Tuning a minibinder against a PaaI family thioesterase

The target is a bacterial PaaI family thioesterase: MLEKAVPIIEKTGVKIIGLKDRYAKIVMPFETNINHIGIMYGGSLFILAEFSGGVIYYVSFDSSKFFPIVKEVSIRYRRPAMTDVTLEVALEEEEVQEIQEAADREGKKDWVMDLELKDANGEVCSVVHGTWQLRKFPDKE

The starting binder is: MSEKAQYARRLLEHALDNGDEDLKRYFLYLVAIVSAIAKTNEDPGNKFVVQAKKRFAEFTQVYEEVMKENQ

Predicted structure:
Amino acid sequence: MLEKAVPIIEKTGVKIIGLKDRYAKIVMPFETNINHIGIMYGGSLFILAEFSGGVIYYVSFDSSKFFPIVKEVSIRYRRPAMTDVTLEVALEEEEVQEIQEAADREGKKDWVMDLELKDANGEVCSVVHGTWQLRKFPDKE
Amino acid sequence: MSEKAQYARRLLEHALDNGDEDLKRYFLYLVAIVSAIAKTNEDPGNKFVVQAKKRFAEFTQVYEEVMKENQ
Repeated sequence: MLEKAVPIIEKTGVKIIGLKDRYAKIVMPFETNINHIGIMYGGSLFILAEFSGGVIYYVSFDSSKFFPIVKEVSIRYRRPAMTDVTLEVALEEEEVQEIQEAADREGKKDWVMDLELKDANGEVCSVVHGTWQLRKFPDKE
Repeated sequence: MSEKAQYARRLLEHALDNGDEDLKRYFLYLVAIVSAIAKTNEDPGNKFVVQAKKRFAEFTQVYEEVMKENQ
């Protein structure tokens, strides 16, 4: 079960190339994600977007108190991607504090991100609007 | 086992006790995140990568133990 849930993301070859407090840089490789037309598979671009919310959660929020949910991810494909595609994502310290305080107080808090997926030339090939949610772990007893 | 692994254990146990497929899916998403970070070969000394390797091992153990107990 566990191995099957993880291999789908791993099969894309997605790589995290930057990680620091409240910042992540993630690359979807072109070579392993080419569709029948010779451009990057749209599903791979969606995986990059969805996964980025999980990665930014891990380096931004207290993972001993909260876990992440993906509520809604919308992607618009603006132009074909024919190179590796990069996504940079960051949250401001004030944002993180506000989200955590609300989740701590109310049990859950949504956060919204608008993201740009860029090809190797720095051109935006897709844009993303997504809603993730921070939730408290269930209490013991 | 770390406090963080104990929280993840409670999530999985709660999901199974209540037949809550959504909570089970959330646990698996958490594992997928931690697994991907743990397996990155960029900057192996990065504090998040080091932490994720420990967390992934713990979550794997939690999963195996909880699933055994519920057979």

All structures and binding effects here are computed rather than measured, so they may be mistaken.

Q: Binder Y26, in helix 2, rests against target F67 and I69. True or false: with Y26D, predicted binding falls below that of the start.

A: False; predicted binding improves, and this becomes the running best. D26 keeps both neighbors. Binder L23, Y29 and L30 gain contacts, while T40 loses a hydrogen bond. The smaller side chain may let the helix settle closer.

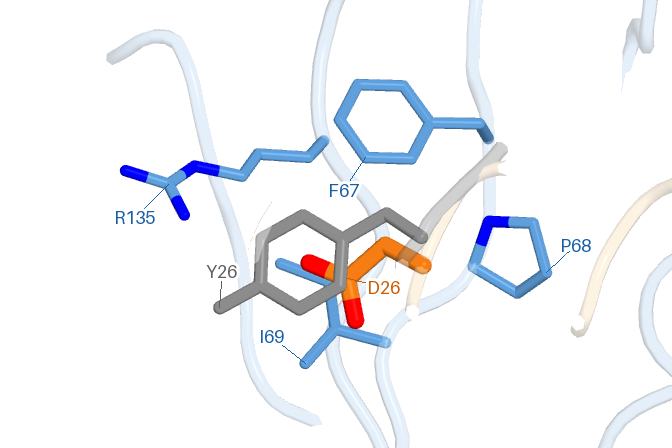
Y26D near target F67, P68, I69 and R135, with the old side chain gray, the new one orange and target residues blue. The close-ups each come from a single predicted structure, whose polar contacts are dashed; the discussion ignores those that don't recur across predictions.

Q: Binder A8 grazes target F137, V31 touches target L2, and N46 and A52 hydrogen-bond to target L19 and Y58. Do A8I, V31F, N46F and A52I together make a better binder?

A: No, a far worse one is predicted. The variant cannot be placed reliably on the target. Added bulk may spoil the fit, but no single change can be blamed.

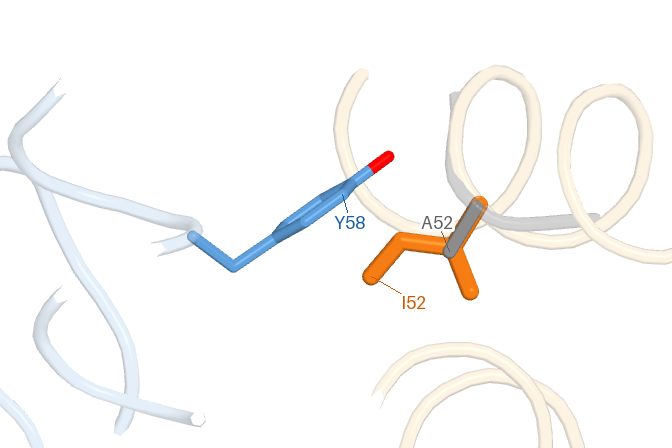
A52I beside target Y58.

Q: Binder I37, in helix 2, lies against target Y58. Is binding preserved in the I37T variant?

A: No, it is predicted to be reduced, so I37 stays. Threonine still reaches Y58, but binder F48 loses target L19. A smaller, polar side chain probably suits this hydrophobic patch less well.

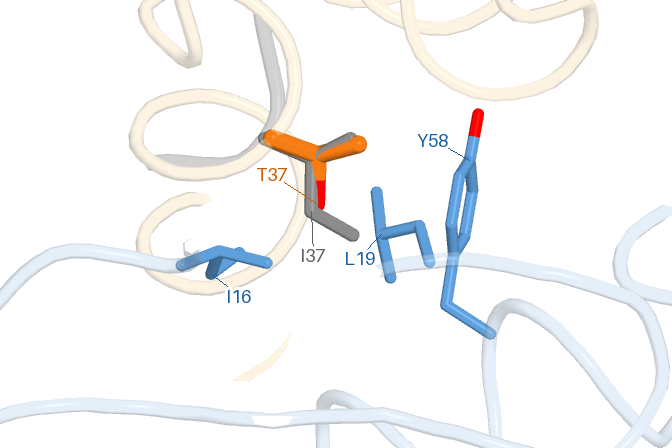
I37T with target I16, L19 and Y58.

Q: Binder R55, in helix 3, hydrogen-bonds to target S63. Does R55D weaken or strengthen the association?

A: It strengthens the modelled association and joins the running best. D55 bonds to target Y58 instead. A short carboxylate may be well placed to accept the tyrosine's hydrogen bond, outweighing some packing lost elsewhere.

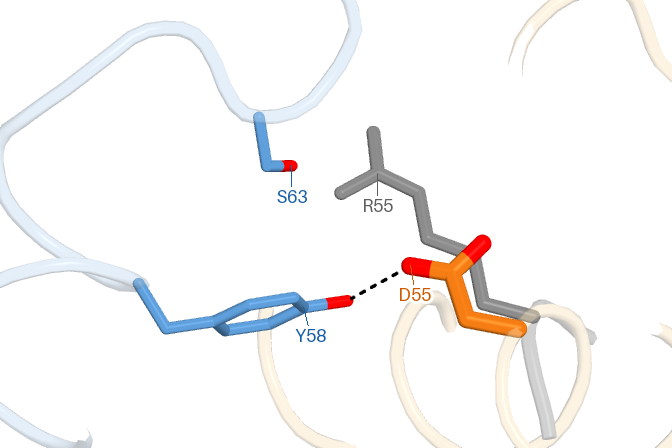
R55D with target Y58 and S63.

Q: Binder N41 sits in a loop without a lasting target contact. True or false: with N41A, the binder no longer binds as well as the running best.

A: False; it is expected to bind just as well, and the change is set aside. Alanine only brushes target I16, suggesting that this side chain contributes little.

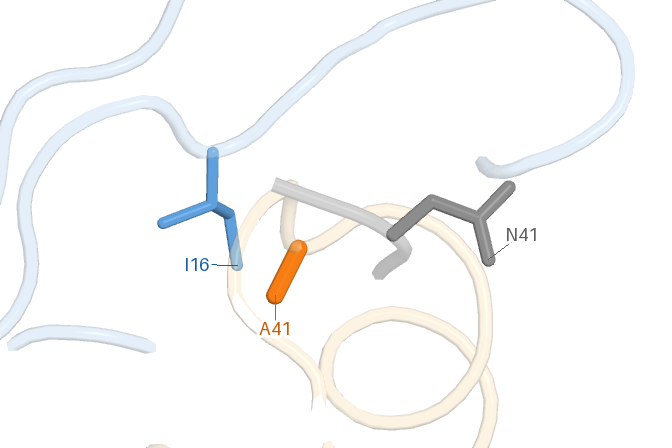
N41A near target I16, with the old binder laid onto the new pose.

Q: Binder A36, in helix 2, touches target F51. Does A36F make this a better binder?

A: No, it is predicted to be no different, and is not adopted in this round. The ring reaches target V14, I16, I26, F51 and V55. This hydrophobic pocket appears to have room, though the contacts do not explain why filling it brings no gain.

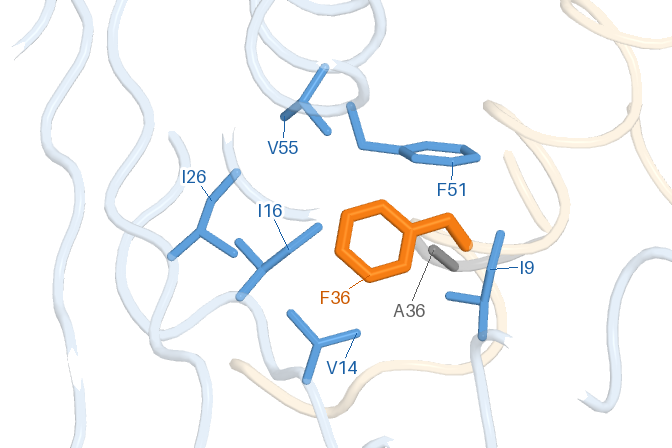
A36F among target I9, V14, I16, I26, F51 and V55.

Q: Binder Q51, in helix 3, just skims target Y58. Is binding preserved with Q51R?

A: Yes, predicted binding is essentially preserved, and Q51 stays. Arginine lies more fully against Y58, but the contact is perhaps too peripheral to matter.

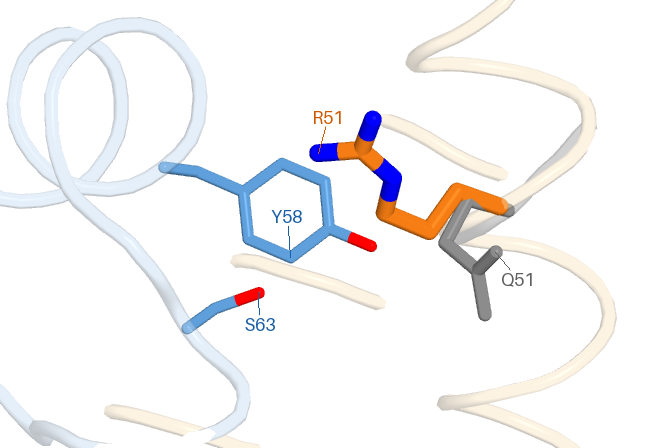
Q51R near target Y58 and S63.

Q: Binder V49, in helix 3, has a glancing contact with target L19. Does V49A weaken or strengthen the association?

A: It does neither in the model, so the running best stands. Alanine has no steady partner on the target, and valine was probably adding little.

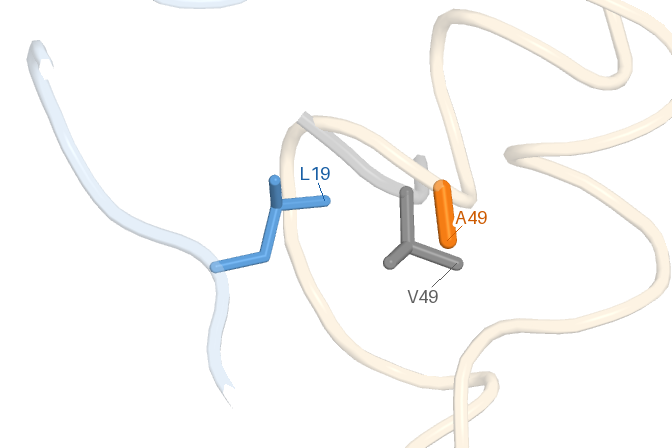
V49A beside target L19.

Q: Binder A32, in helix 2, lightly touches target V6, I9 and F51. True or false: with A32L, binding falls short of the running best.

A: False; computed binding is just as good, and A32 remains. Leucine settles against I9, so the extra bulk seems to fit without being needed.

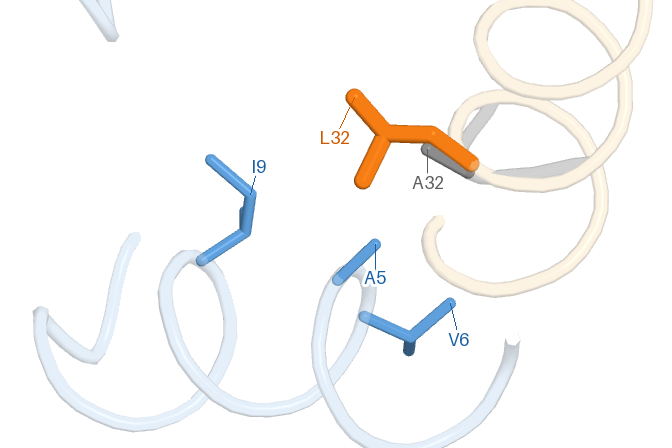
A32L with target A5, V6 and I9.

Q: Binder L11 contacts target F67, F137 and P138, and I37 contacts target I16 and Y58. Binder K39 forms a salt bridge with target E10, while binder F56 has no regular partner. Do L11F, I37M, K39Y and F56M make a better binder?

A: No, the prediction is far worse, and all are dropped. F11 and Y39 hold no steady contact, M37 meets target L19 and Y58, and M56 reaches target L2. Losing both the leucine's packing and the salt bridge is a plausible cause, though the effects cannot be separated.

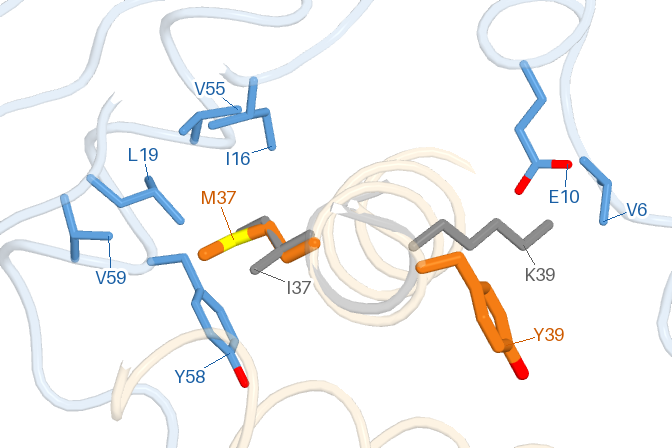
I37M and K39Y with target V6, E10, I16, L19, V55, Y58 and V59.

Q: Binder Y7, S35 and A36 touch target F137, V6 and F51 respectively, while binder N41 has no steady partner. Is binding preserved with Y7N, S35W, A36F and N41A?

A: It is predicted to be preserved and improved, and all four enter the running best. In helix 1, N7 keeps F137 and hydrogen-bonds to the backbone of target S64. W35 covers target V6, I9 and E10, F36 fills the pocket around F51, and A41 grazes target I16. A36F and N41A were each neutral alone, so the gain may come from the other changes or from the combination.

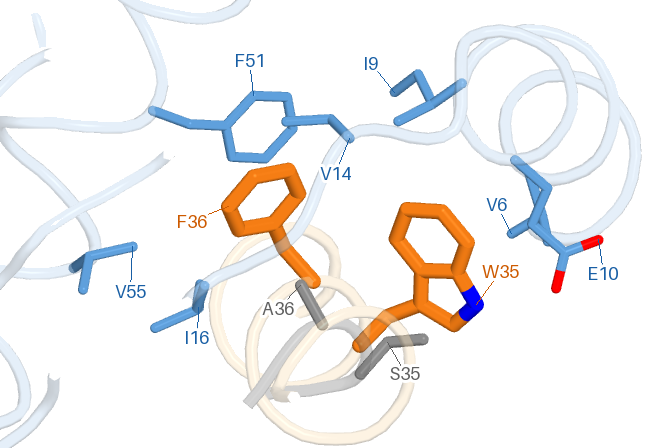
A36F and S35W with target V6, I9, E10, V14, I16, F51 and V55.

Q: Binder N7 and W35 hold those contacts, F48 spans target L19, K20, D21, Y58 and V59, and V49 skims L19. Do N7G, W35A, F48K and V49T weaken or strengthen the association?

A: They are predicted to do neither, and none is kept. G7, A35 and T49 make only faint contacts, while K48 retains L19 and V59 and forms a salt bridge with D21. That charge pair may offset the lost packing, or N7 and W35 may matter less than their contacts suggest.

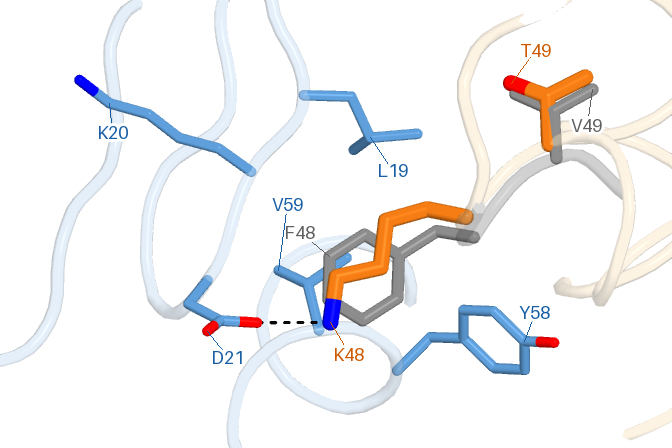
F48K and V49T with target L19, K20, D21, Y58 and V59.

Q: Binder R10 contacts target P138 and K140, loop residue E42 lies along target K15 to I17, and binder F36 and F48 sit as described. True or false: with R10E, F36L, E42R and F48Y, the binder no longer matches the running best.

A: False; modelled binding is about equal, and the running best is unchanged. Binder E10 pairs with the charge of K140, and Y48 adds hydrogen bonds to target D21 and V59. L36 keeps only target I16 and F51, and R42 only I17. Gains and losses may cancel.

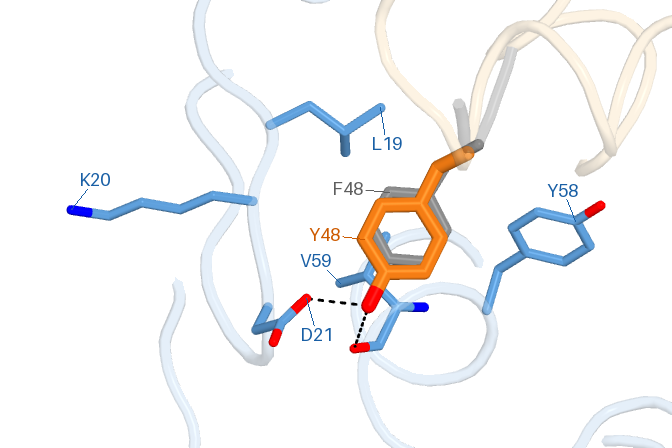
F48Y with target L19, K20, D21, Y58 and V59.

Q: Binder L28 brushes target L2, and T40 touches target V14 and shares a backbone hydrogen bond with target I16. Binder K47 pairs with target D21, while binder K53 lacks a partner. Do L28K, T40V, K47P and K53A make a better binder?

A: No, the prediction is much the same, so they are left out. V40 keeps the backbone bond and lies along target V14, K15 and I16. K28 grazes target M1, and P47 and A53 make no lasting contact. Valine's extra packing may balance the lost salt bridge.

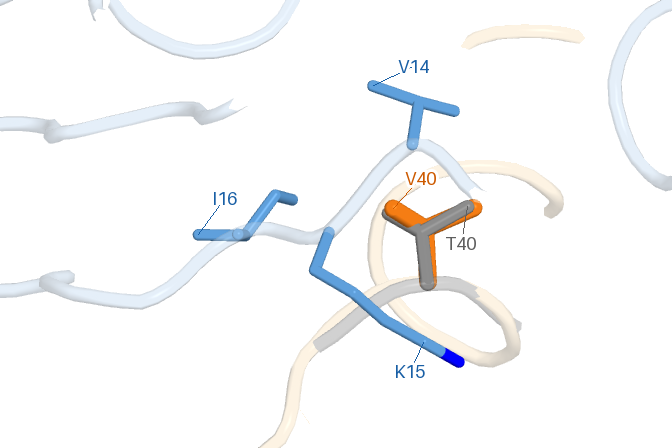
T40V beside target V14, K15 and I16.

Q: Binder L11, in helix 1, nestles among target F67, F137 and P138. Is binding preserved in the L11R variant?

A: No, computed binding is reduced, and L11 stays. Arginine keeps only F67 and approaches the like charge of target R135. Binder L23, D26 and L30 also lose contacts. A charged group seems poorly suited to this nonpolar cluster.

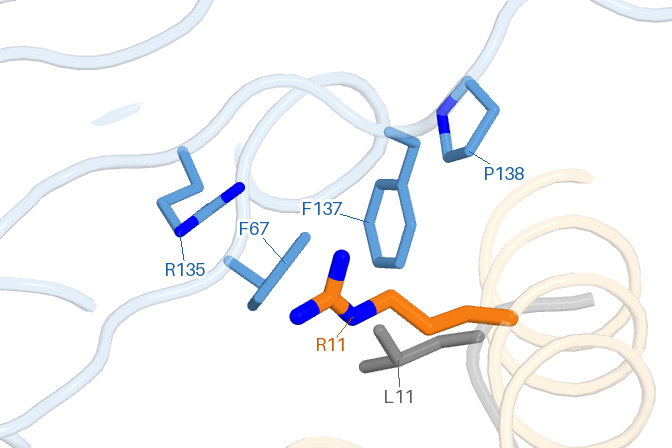
L11R with target F67, R135, F137 and P138.

Q: Starting from that same leucine and its contacts, does L11K weaken or strengthen the association?

A: It weakens the predicted association and is dropped. Lysine also keeps only target F67, and binder L23 and L30 again lose contacts. No close approach to target R135 appears, so lost hydrophobic packing is the likelier shared cause.

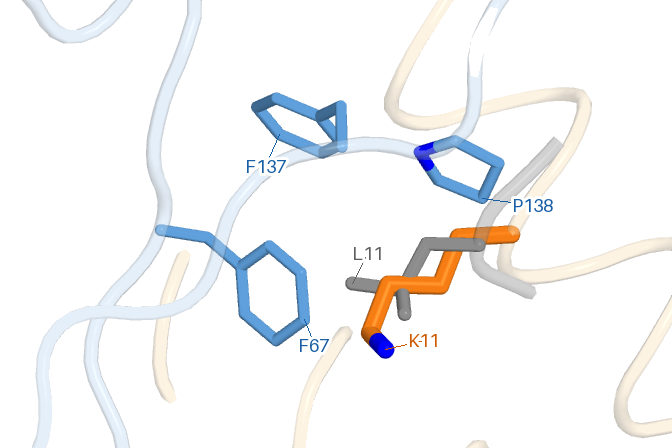
L11K with target F67, F137 and P138.

The best design overall carries Y7N, Y26D, S35W, A36F, N41A and R55D, and is predicted to bind far better than the start, with a confidently modelled interface: MSEKAQNARRLLEHALDNGDEDLKRDFLYLVAIVWFIAKTAEDPGNKFVVQAKKDFAEFTQVYEEVMKENQ

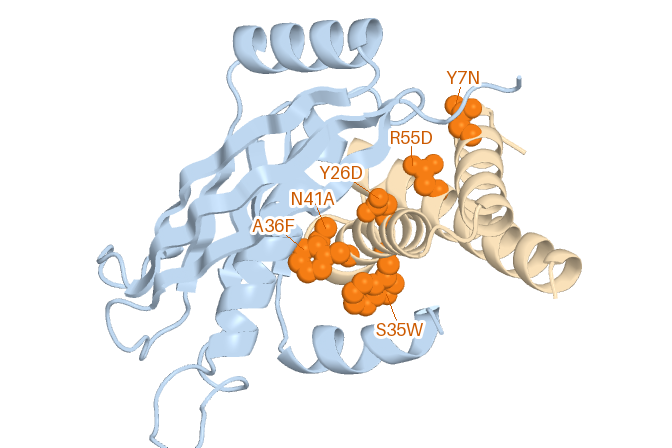
The final complex, with the target pale blue, the binder pale orange and side chains that differ from the start as orange spheres.

The predictions favor a binder with hydrophobic anchors: leucine at 11 against target F67, F137 and P138, and isoleucine at 37 against target I16, V55 and Y58. Binder Y29, L30, I33 and V34 line the middle of the interface, with Y29 also supplying hydrogen bonds, though none was varied. Aspartate is favored over tyrosine at binder position 26 and over arginine at 55, where it bonds to target Y58.

Binder N7, W35, F36 and A41 are favored as a group, with none shown to be essential. Binder position 48 accepts phenylalanine, tyrosine or lysine in the combinations tried, and 32, 49 and 51 are indifferent to the changes made. The predictions argue against a positive charge at 11, a small polar residue at 37, and enlarging several interface residues on the assumption that more contact means tighter binding.